Biochemist: The target is venom allergen 2 from Solenopsis: MKSFVLATCLLGFAQIIYADNKELKIIRKDVAECLRTLPKCGNQPDDPLARVDVWHCAMAKRGVYDNPDPAVIKERSMKMCTKIITDPANVENCKKVASRCVDRETQGPKSNRQKAVNIIGCALRAGVAETTVLARKK

The starting binder is a nanobody: EVQLVESGGGLVQAGGSLRLSCAASGSNYRFGLLRWYRQAPGKQRELVASISTGGLTFYVDSVKGRFTISRDNAENTLYLQMNSLKPEDTAVYYCWDLPARYGTPSYWGQGTQVTVSS

How does it sit?

Structural biologist: Numbering each chain sequentially, the binder's R35 forms salt bridges with target D47 and E130, while Y37 hydrogen-bonds to D47 and S50 to E130. Binder T53, L98 and P99 gather around target R125, and framework residues R45 and W108 meet the loop carrying target P45. All structures and binding effects here are computed, and none has been checked by experiment.

Biochemist: What happens with S50Y and L56Y, both in CDR2?

Structural biologist: The variant scores far below the parent, our best design so far. S50 hydrogen-bonds to target E130, while L56 only grazes target N93 and A126. With the tyrosines, no reliable binding pose emerges. A ring may crowd the serine's site, but the changes aren't separated.

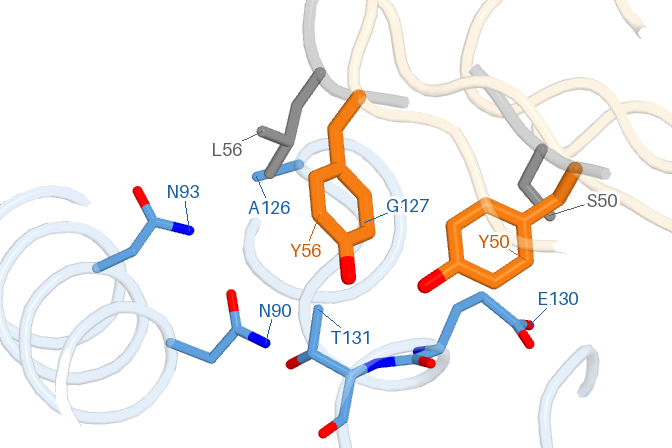
S50Y and L56Y near target N93, A126 and E130, with old side chains gray, new ones orange and target residues blue. The close-ups each come from a single predicted structure, whose polar contacts are dashed; the text goes by what most predictions agree on, which may be fewer bonds.

Biochemist: And L98E, in CDR3?

Structural biologist: It is computed to be strongly unfavorable. Leucine rests against target R125, and glutamate leaves the placement uncertain. An acid beside arginine sounds attractive, but this spot may need nonpolar contact instead.

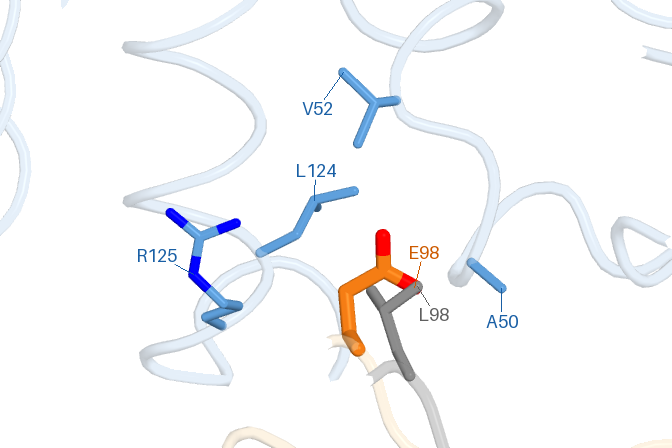
L98E with target A50, V52, L124 and R125.

Biochemist: What about S52W with L56Y?

Structural biologist: That scores far below the parent, with no dependable pose. Binder S52 lies against target A126, where tryptophan may not fit, though the tyrosine replacing the loosely engaged L56 could also contribute.

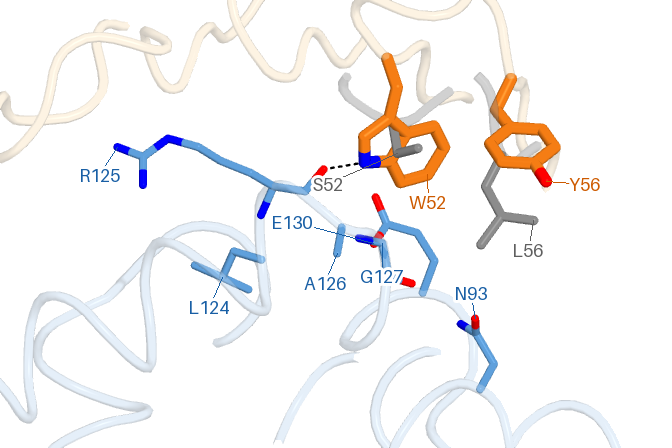
S52W and L56Y near target N93, R125 and A126.

Biochemist: And S52A with L56F?

Structural biologist: This variant scores above the parent and takes its place. Alanine keeps the contact with target A126, while F56 lies across target G127, E130 and T131, where leucine hardly reached the surface. The ring's broader contact plausibly helps, but neither change is isolated.

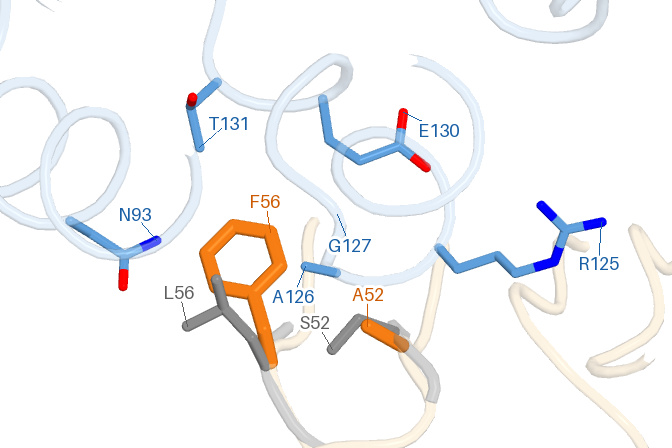
S52A and L56F near target A126, G127, E130 and T131.

Biochemist: How do L33I, in CDR1, and S50R fare?

Structural biologist: Together they are computed to be very unfavorable, and the binder finds no convincing position. L33 only brushes target L124, R125, G127 and E130. Arginine might pair with E130, but it replaces serine's short hydrogen bond with a long side chain, where binder R35 already supplies positive charge.

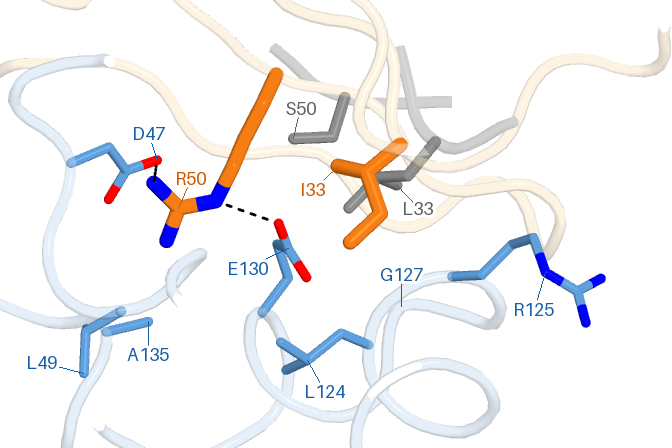
L33I and S50R near target L124, R125 and E130.

Biochemist: Next, F56Y with F58W?

Structural biologist: The pair scores below the parent. Y56 hydrogen-bonds to target N90 and keeps T131, but loses G127 and E130. F58 contacted target E130 and R136; W58 contacts E130 and T131 and bonds to the E130 backbone. Binder L47 also reaches E130. The new bonds apparently don't repay what is lost.

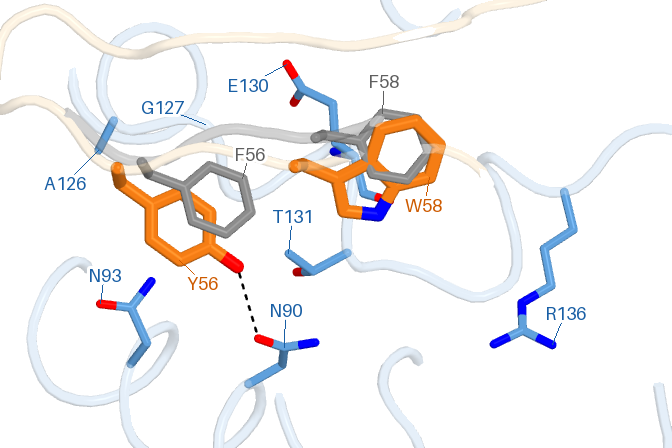
F56Y and F58W near target N90, E130, T131 and R136.

Biochemist: What does F56G do?

Structural biologist: It is computed to be unfavorable. The ring covered target G127, E130 and T131, whereas glycine makes no lasting contact. That suggests the side chain contributes, although glycine may also loosen the loop.

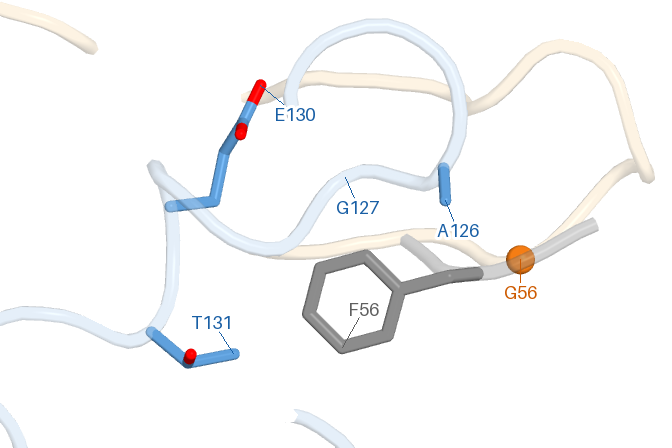
F56G with target A126, G127, E130 and T131.

Biochemist: And L98P?

Structural biologist: It scores well below the parent and yields no trustworthy pose. Proline removes leucine's reach toward target R125 and constrains the backbone beside binder P99, which hydrogen-bonds to that arginine. Either effect could matter.

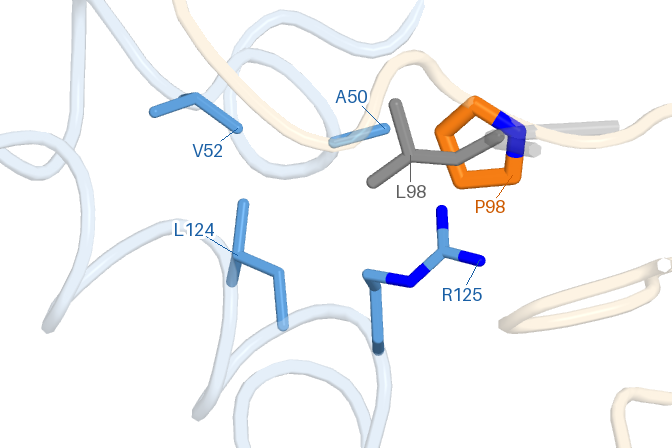
L98P with target A50, V52, L124 and R125.

Biochemist: What about F56Y alone?

Structural biologist: That scores below the parent. Of phenylalanine's three target partners, tyrosine keeps only T131, though binder L98 gains contact with target L124. The hydroxyl may displace the ring. So the earlier paired loss needn't have come from F58W.

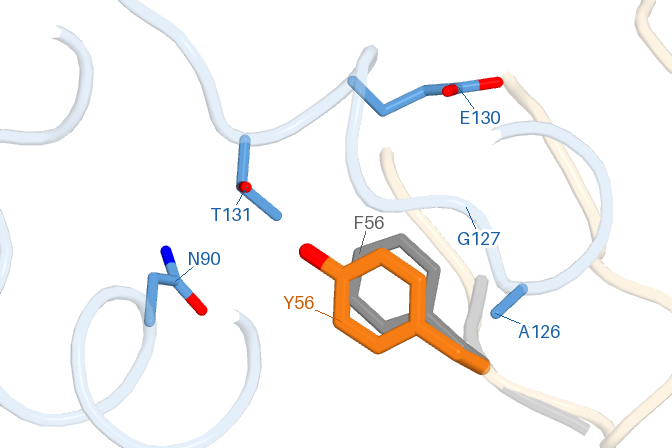
F56Y with target N90, G127, E130 and T131.

Biochemist: And S106T, in CDR3?

Structural biologist: It is computed to be favorable and is carried forward. Neither serine nor threonine touches the target consistently, so the contacts don't explain the gain.

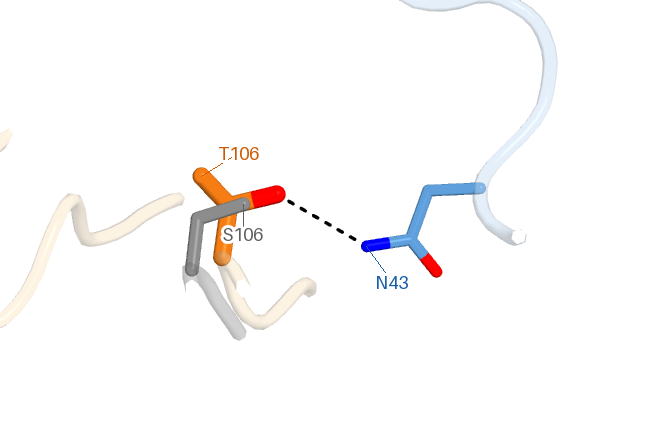
S106T with target N43.

Biochemist: How about A52T with F58N?

Structural biologist: The variant scores far below the parent, and the pose shifts. T52 merely skims target A126, where alanine nestled, while N58 retains contact with E130. The salt bridge from binder R35 to target D47 disappears, as do T53's backbone bond to target R125 and F56's contact with E130. Binder L33 and W108 gain contacts with target R125 and P45, respectively. Either threonine's branching or the missing ring could drive the shift.

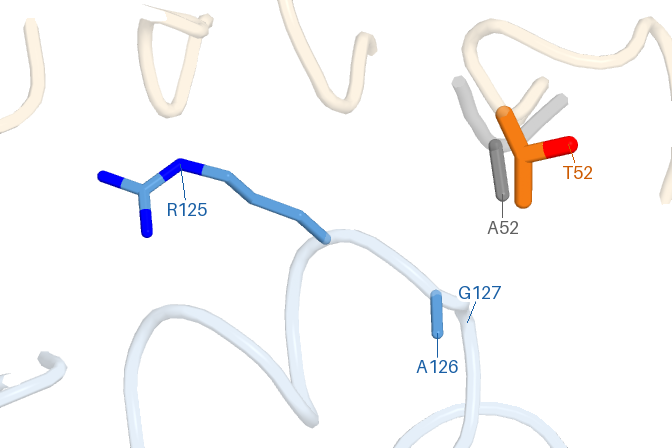
A52T with target R125, A126 and G127.

Biochemist: And S50T?

Structural biologist: It scores below the parent. Threonine preserves both the hydrogen bond and the packing with target E130, and binder W108 gains contact with target P45. The contacts leave the loss unexplained; perhaps the extra methyl fits poorly.

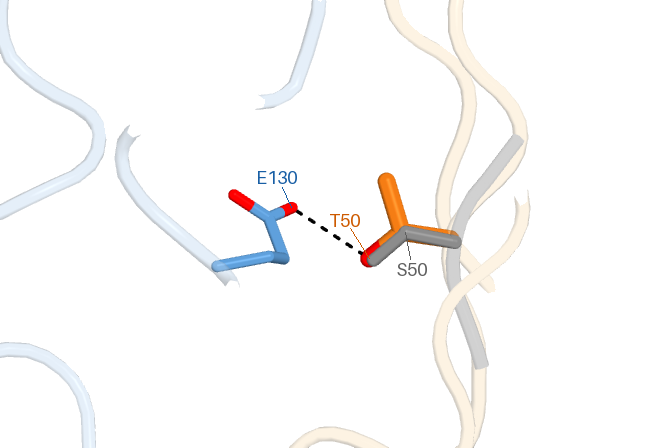
S50T with target E130.

Biochemist: What about F56R with Y102K, in CDR3?

Structural biologist: The combination is computed to be favorable and becomes the parent. R56 trades the ring's contacts for a hydrogen bond to target N90. In the outgoing parent, Y102 hydrogen-bonds to target E105 and touches N118, C122 and R125; K102 forms a salt bridge with E105 and keeps N118. Binder T53 adds a bond to the R125 backbone, and L98 reaches target V52. Charge pairing may help, but the credit can't be divided.

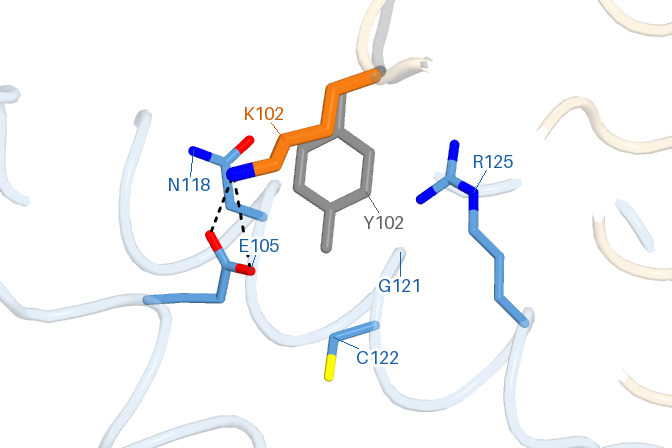
Y102K with target E105, N118, C122 and R125.

Biochemist: And S50V with L98F?

Structural biologist: That scores far below the parent, without a credible pose. Valine cannot make serine's hydrogen bond to target E130, and phenylalanine may be too bulky for leucine's place against target V52 and R125.

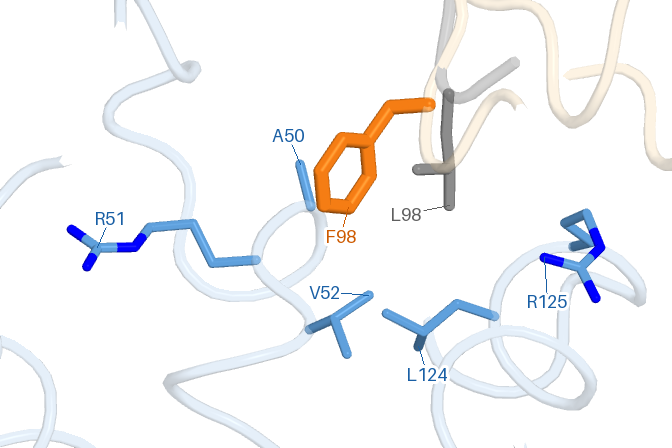
L98F with target V52, L124 and R125.

Biochemist: What of S50Y with L98V?

Structural biologist: It is computed to be strongly unfavorable, and the placement is again unresolved. Tyrosine may crowd target E130, which serine bonded, while valine may fall short of target V52 and R125. Either could be responsible.

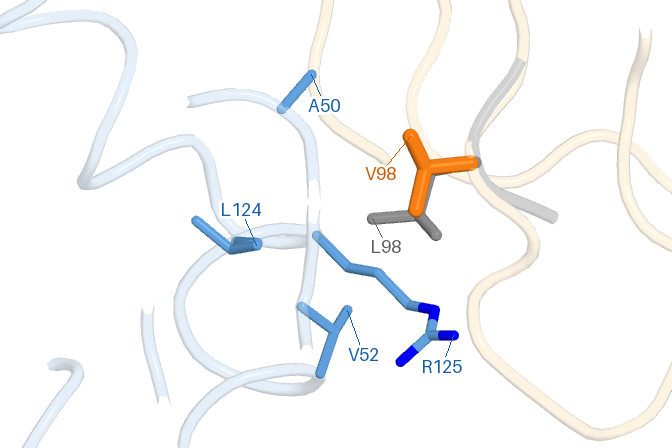
L98V with target V52 and R125, the variant overlaid on the earlier design's pose.

Biochemist: Which design comes out best overall?

Structural biologist: The one carrying S52A, L56R, Y102K and S106T, which scores far above the start and has a confidently predicted interface: EVQLVESGGGLVQAGGSLRLSCAASGSNYRFGLLRWYRQAPGKQRELVASIATGGRTFYVDSVKGRFTISRDNAENTLYLQMNSLKPEDTAVYYCWDLPARKGTPTYWGQGTQVTVSS

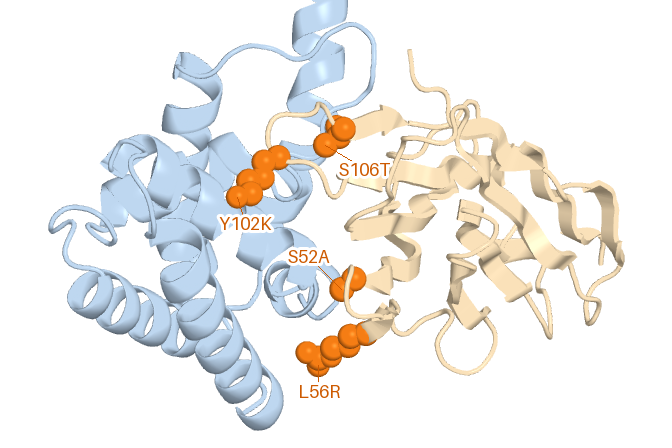
The final complex, with the target pale blue, the binder pale orange and side chains differing from the start as orange spheres.

Biochemist: So what does this target want from a binder?

Structural biologist: The predictions favor positive and hydrogen-bonding groups facing its acids: binder R35 for D47 and E130, Y37 for D47, and a small serine at 50 for E130. Around target R125, they favor leucine at binder 98 and retain hydrogen bonds from T53 and P99. The best design also has a small alanine at 52 against target A126 and an aromatic ring at 58 across target G127, E130, T131 and L134.

At binder 56, phenylalanine scores above tyrosine or glycine. Arginine there, reaching target N90, is favored together with lysine at 102, reaching target E105. Threonine is preferred at 106 for unclear reasons.

The predictions argue against glutamate or proline at 98 and even threonine at 50. Other replacements at those positions, and larger residues at 52, also accompany steep losses, though only in paired changes.